Engineer: The target is a NIPSNAP domain-containing protein from Sulfobacillus, and the site spans helices, strands and adjoining loops. The binder is a nanobody, numbered sequentially along its chain.

Target sequence: MTRYIVEFRTNPGEGDKAMGLFRQMKEYFKNQHQKTLEVFYQAFGAPGTFQAVMDFESLAQLETLANAIRKDPAYQRLSDEARRVFTADSFSTSVYYQV

Starting nanobody: EVQLVESGGGLVQAGESLRLSCAASGSISLILQMGWYRQPPGKQREGVAAITLFDGTGYAESVKGRFAISKANAKNTVYLQMNSLRPEDTAVYYCKVKSLKDTYWGQGTQVTVSS

Predicted complex (target, then binder):
């Protein structure tokens, strides 16, 4: 199992828009790619902090999905809407292998 | 060994535009995130814009609506389009690339915006 994790924060005042985008992103990955996107809110700590998680059978599967969504106009529209919501210096990305 | 090559900095007048680019050369593992940071004179380095493997993007509030980050994955290159530049955008701009195995920083390119 290969786990992709992104931690990030939303800009102040963008919480409601962020929740709508998370719903749309979850639907997109489920319907178009049969992938489950999980999103977690940090209940205690810095305000507006979230963690998005997606699991893959392999690193190759992760790369294949990343390449596919770049060519999909539907995903590009979602990505364009998201760019006003998130804080630049908050992104922390990681890939884990199951041991 | 991986090298980051930055270009596009310089001296411009307020209101003008610049485009920064940063290309990663060498054998680099899967890139998870690319971004731009800046260090204004006498201040700490701060995040400007970032783009992730799945094209998630984020911007500092001070540049939102004026700057745009993009990437060309086939070239392992990240860009920063900087429009409507202001004197407070004056800084050394750094490219950051985070791959599976390592994080790399560019040497920095000076951007100076005169009033």
């Amino acid at each position: 199992m290969t786990r992709y994790i992104v931690e990030f924060r939303t800009n102040p005042g963008e919480g409601d828009k962020a929740m709508g985008l998370f719903r749309q992103m979850k639907e997109y990955f489920k319907n178009q790619h049969q992938k489950t996107l999980e999103v977690f809110y940090q209940a205690f700590g810095a305000p507006g902090t979230f963690q998005a998680v997606m699991d893959f059978e392999s690193l190759a599967q992760l790369e294949t999905l990343a390449n596919a969504i770049r060519k999909d106009p539907a995903y590009q529209r979602l990505s364009d809407e998201a760019r006003r919501v998130f804080t630049a210096d908050s992104f922390s990305t990681s890939v884990y292998y199951q041991v | 060994e991986v090298q980051l090559v930055e270009s596009g900095g310089g001296l411009v007048q307020a209101g003008e535009s610049l485009r920064l680019s940063c290309a990663a050369s060498g054998s680099i593992s899967l890139i998870l995130q690319m971004g731009w940071y800046r260090q204004p004179p006498g201040k700490q380095r701060e995040g400007v814009a970032a783009i992730t493997l799945f094209d998630g993007t984020g911007y500092a509030e001070s540049v939102k609506g004026r700057f745009a980050i993009s990437k060309a994955n086939a070239k392992n290159t990240v860009y920063l389009q900087m429009n409507s530049l202001r004197p407070e955008d004056t800084a050394v701009y750094y490219c950051k690339v985070k791959s599976l195995k390592d994080t790399y920083w560019g040497q920095g390119t000076q951007v100076t915006v005169s009033s």

Analyst: Structures and outcomes here are in silico predictions, a model's assessment of the interface rather than measurements. Initially, the binder's CDR2 loop sets L53 and F54 against a hydrophobic patch around target Y4, L62 and A66, while CDR1 and CDR3 reach the strand carrying target T93 and V95.

Engineer: What does L30->I/T52->Y/F54->M/D55->E do to the binder?

Analyst: It underperforms the start in silico. The original residues all contact the target, with T52 lying against target F91 and T93. The variant cannot be placed reliably, so no single change can be blamed.

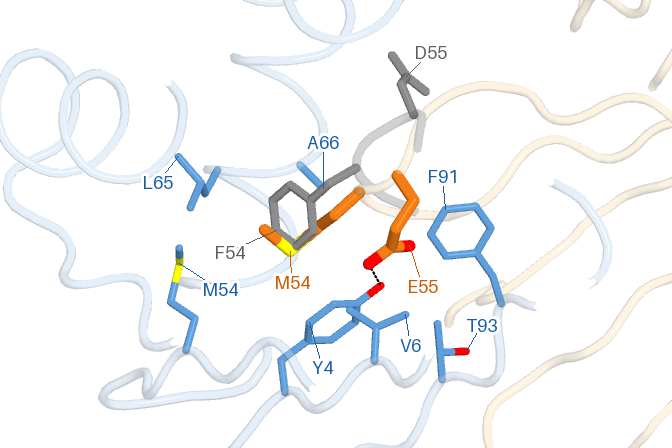
F54->M/D55->E near target Y4, L65 and A66, with old side chains gray, new ones orange and target residues blue. Here and below, any dashes link polar atoms that lie close in one sampled model; the description keeps to bonds found in a majority of the models.

Engineer: And L32->E/F54->W/G56->A/G58->K?

Analyst: By the model, this is far less likely to bind than the start. Its position is uncertain, though a charge beside target V95 or a larger ring in the hydrophobic patch could be costly.

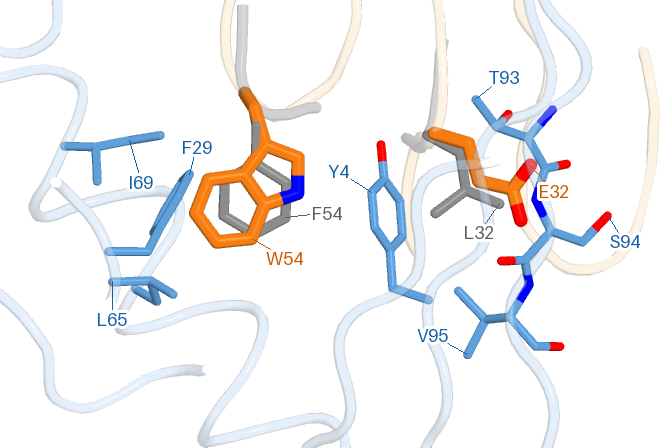
F54->W/L32->E laid onto the earlier pose, near target Y4, I69 and V95.

Engineer: What about F54->M alone?

Analyst: It outperforms the start in silico and becomes the current lead. Methionine keeps the packing against target Y4, L65, A66 and I69 and the backbone hydrogen bond to Y75. It loses target L62, and binder T57 loosens from target R83. Flexibility may help it fit, but the contacts don't explain the gain.

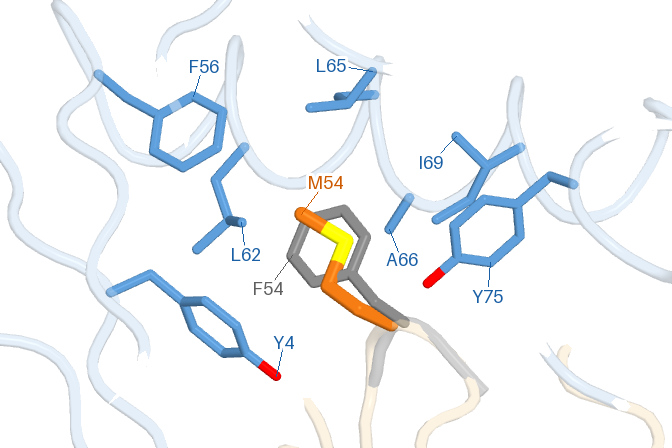
F54->M among target Y4, L62, L65, A66 and I69.

Engineer: Building on M54, how does L32->Y/D55->Y/G58->M/L100->T fare?

Analyst: The modelled interaction gets much weaker, with no dependable arrangement. In the current lead, both leucines rest on target V95 and D55 hydrogen-bonds to target Q76, so several supports may be disturbed together.

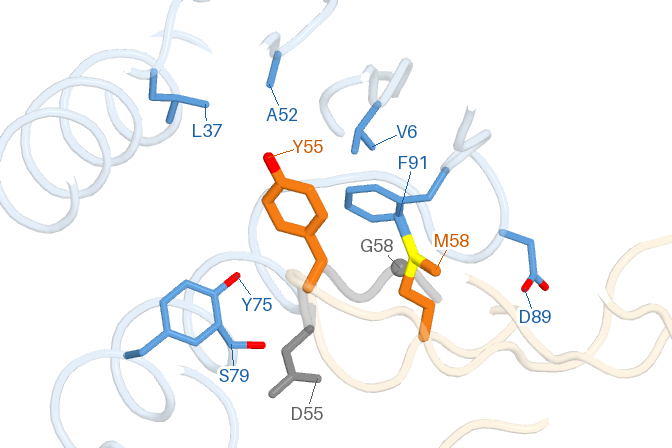
D55->Y/G58->M near target Y75, S79 and F91.

Engineer: What happens with D55->S/T57->L/G58->S/Y59->I?

Analyst: That step is expected to reduce affinity sharply. It replaces the Y59 ring that lies against target R83 and alters the stretch leading to a backbone pairing with target F86. Without a trustworthy structure, the cause stays open.

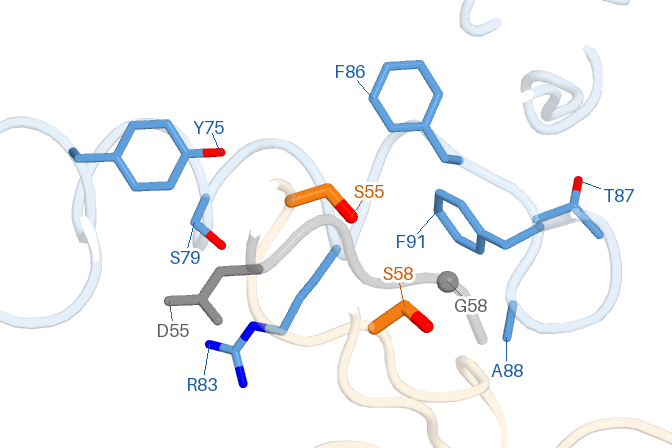
D55->S/G58->S near target S79, R83 and F86.

Engineer: And the single change L32->W?

Analyst: It heavily underperforms the current lead in silico. Leucine in CDR1 fits against target T93, S94 and V95, whereas the tryptophan variant finds no convincing placement. The likely inference is that this strand leaves too little room for so large a ring.

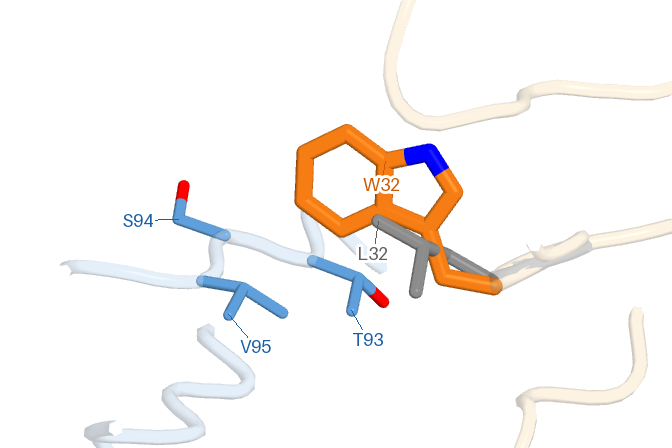
L32->W beside target T93, S94 and V95.

Engineer: How about L30->M/L32->Y/G58->S?

Analyst: Binding is much less likely, by the model, and the geometry is unresolved. L30 had contacted target L59 and E63. Another ring at binder position 32 fits the crowding idea, although this step doesn't isolate it.

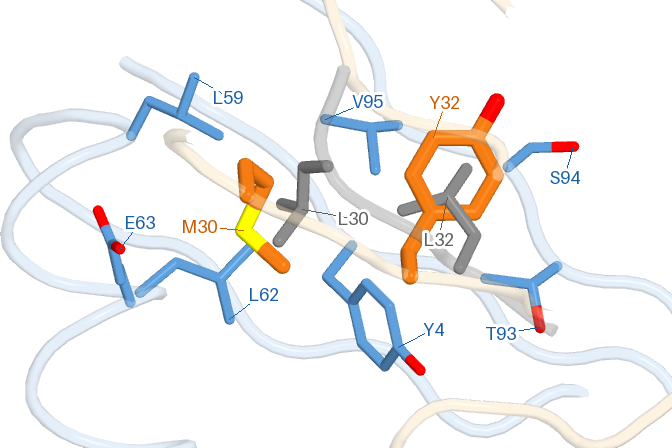
L32->Y/L30->M near target L59, E63 and V95.

Engineer: What comes of L32->V/L53->I/G58->R?

Analyst: The modelled interaction weakens greatly, leaving no clear pose. Branching near the backbone could spoil the fit of either former leucine. Arginine might also crowd the target's F86 to A88 loop, which glycine only grazed.

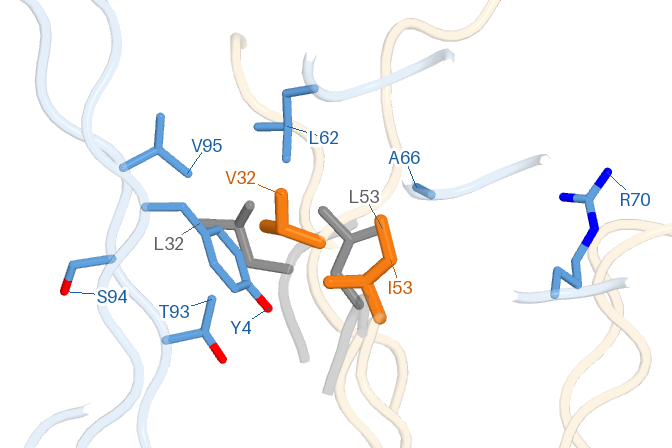
L53->I/L32->V near target Y4, L62, A66 and V95.

Engineer: And T57->S by itself?

Analyst: It performs about the same in silico, so the current lead stays. Threonine only skimmed the target, and serine settles against target R83 without an evident benefit.

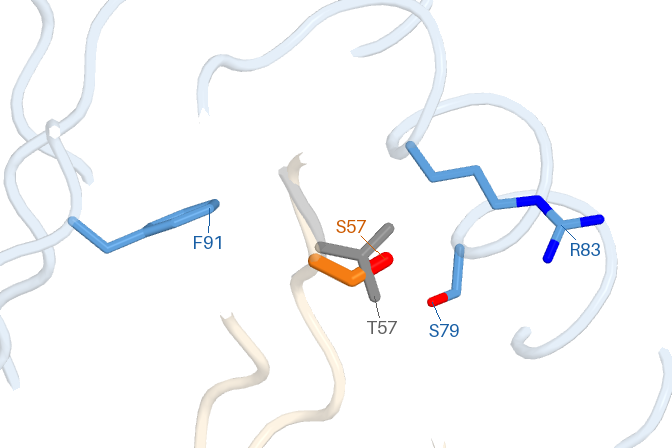
T57->S beside target S79, R83 and F91.

Engineer: What about G56->I/T57->S/D102->G?

Analyst: This is expected to enhance affinity greatly, and all three changes carry forward. Where glycine merely brushed target F91, I56 packs against S79, A82, F86 and F91. Filling that largely hydrophobic space is the probable reason, since T57->S alone was neutral and position 102 makes no steady contact. The gain comes despite lost hydrogen bonds to target S79 and R84, and lost packing between binder M54 and target L65.

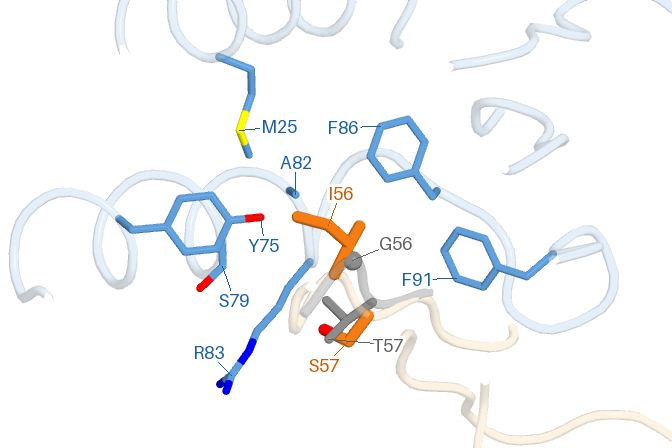
G56->I/T57->S near target S79, A82, F86 and F91.

Engineer: From there, what does L30->F/M54->L/I56->V/S57->V do?

Analyst: It underperforms the current lead in silico. L54 keeps methionine's contacts, F30 adds target L62, V57 adds target R83, and some hydrogen bonds return. The shorter V56, however, loses target S79 and A82, which may outweigh those additions.

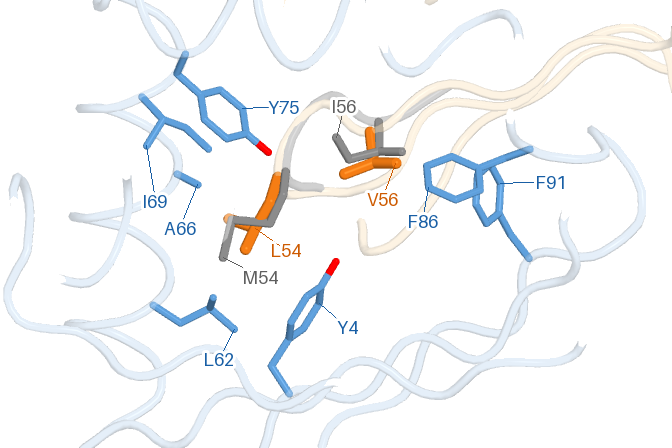
M54->L/I56->V near target Y4, I69, F86 and F91.

Engineer: And L32->I/L53->F/D55->N/Y59->F?

Analyst: A large drop in affinity is predicted. I32 and F59 preserve their predecessors' contacts. F53 trades target Y4 for E63, and both N55 and binder N73 lose the packing on target R70. That suggests trouble at positions 53 or 55, without separating them.

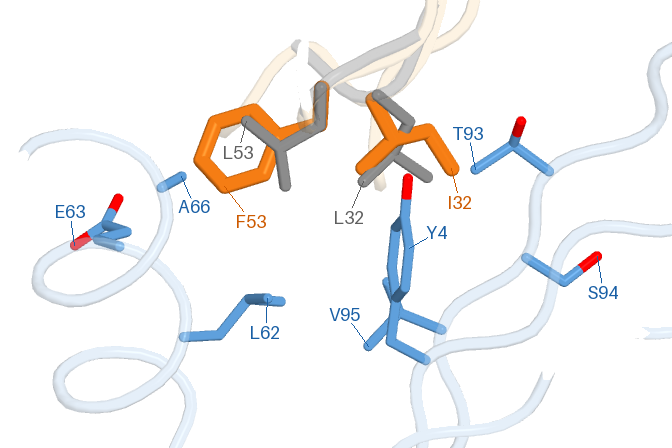
L53->F/L32->I near target Y4, E63, A66 and V95.

Engineer: How does M54->F/D55->E/S99->D/K101->R fare?

Analyst: The modelled interaction gets stronger, making this the current lead. F54 keeps methionine's partners and adds target F29, L62 and L65. E55 forms a salt bridge with target R70, which also gains a hydrogen bond from binder N73. D99 and R101 have no lasting contacts. Fuller packing and charge pairing are plausible causes, but methionine did better earlier, so any advantage of phenylalanine would depend on its neighbours.

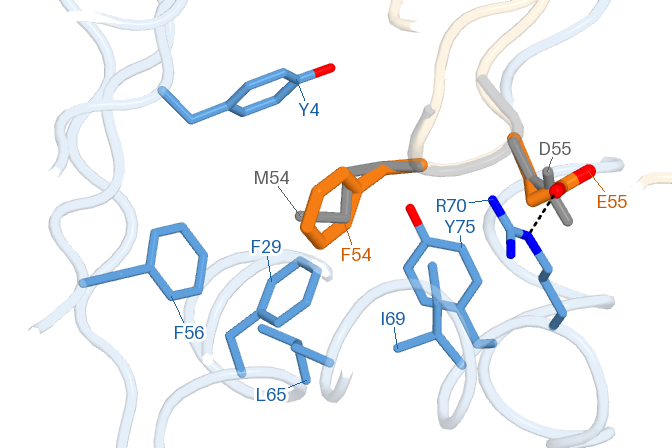
M54->F/D55->E near target Y4, F29, L65 and R70.

Engineer: What does L100->D do on that background?

Analyst: It makes binding less likely, by the model. This CDR3 leucine covered target L59 and V95, while aspartate hardly reaches target L59 and Y97. A short, charged side chain seems poorly suited to that greasy surface.

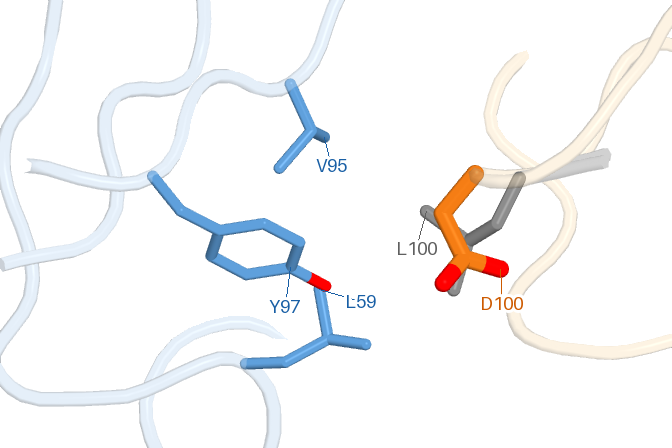
L100->D beside target L59, V95 and Y97.

Engineer: And F54->R/S57->Y/Y59->Q?

Analyst: It underperforms by a wide margin in silico, with no credible placement. Burying arginine where F54 sat would probably be costly, and removing the Y59 ring from target R83 may contribute.

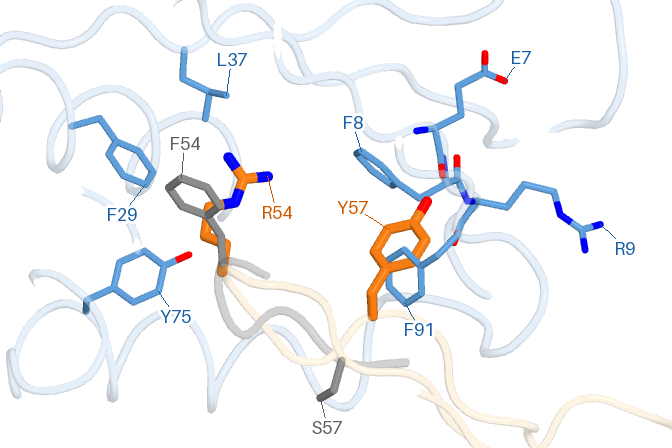
F54->R/S57->Y laid onto the earlier pose, near target F29, Y75 and F91.

Engineer: What about E55->D/S57->T/G102->D?

Analyst: Expected affinity is essentially unchanged, and the current lead stays. Aspartate keeps the salt bridge to target R70, although binder N73 loses its hydrogen bond there. Positions 57 and 102 remain peripheral, and their return to the starting residues supports I56 as the source of the earlier gain.

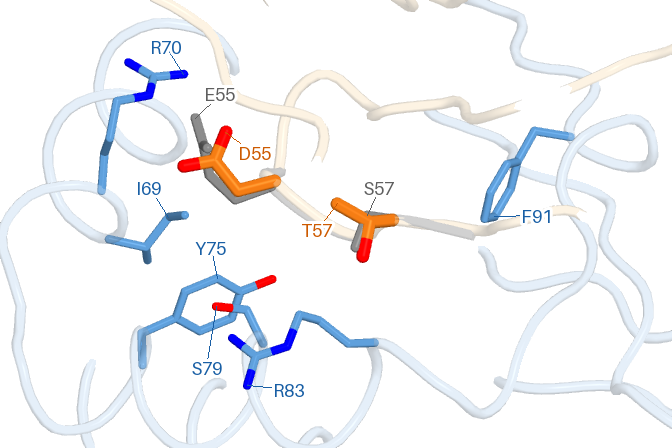
E55->D/S57->T near target R70, R83 and F91.

Engineer: Which design comes out best overall?

Analyst: The one carrying D55->E/G56->I/T57->S/S99->D/K101->R/D102->G, with position 54 back at phenylalanine. It far outperforms the start in silico, and its interface is predicted with confidence.

Final sequence: EVQLVESGGGLVQAGESLRLSCAASGSISLILQMGWYRQPPGKQREGVAAITLFEISGYAESVKGRFAISKANAKNTVYLQMNSLRPEDTAVYYCKVKDLRGTYWGQGTQVTVSS

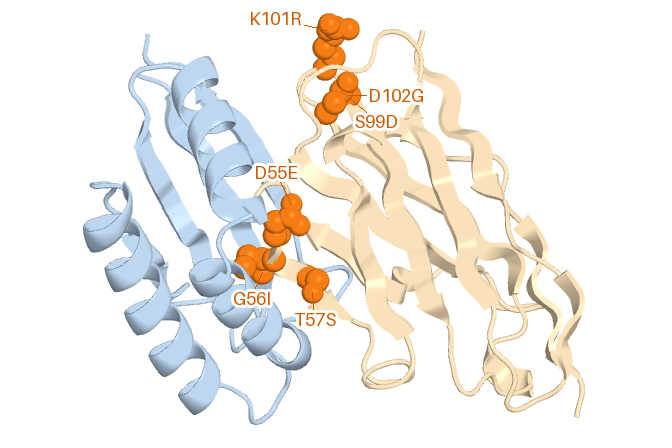
The final complex, with the target pale blue, the binder pale orange and side chains that differ from the start as orange spheres.

Engineer: So what does this target want from a binder?

Analyst: The predictions favor a hydrophobic CDR2 core: leucine at 53 against target Y4 and A66, phenylalanine or methionine at 54 against target Y4 and I69, and isoleucine at 56 reaching target A82, F86 and F91. Beside it, either acidic residue at 55 can pair with target R70.

Around that core, the favored design keeps binder L32 and L100 on target V95, binder Q33 and K98 hydrogen-bonded to target T93, and binder Y59 against target R83. Serine and threonine serve equally at 57.

The clearest things to avoid are tryptophan at 32 and aspartate at 100, each unfavorable alone. Arginine at 54 and replacements for L53 or G58 also look risky in the predictions, though those appear only alongside other changes.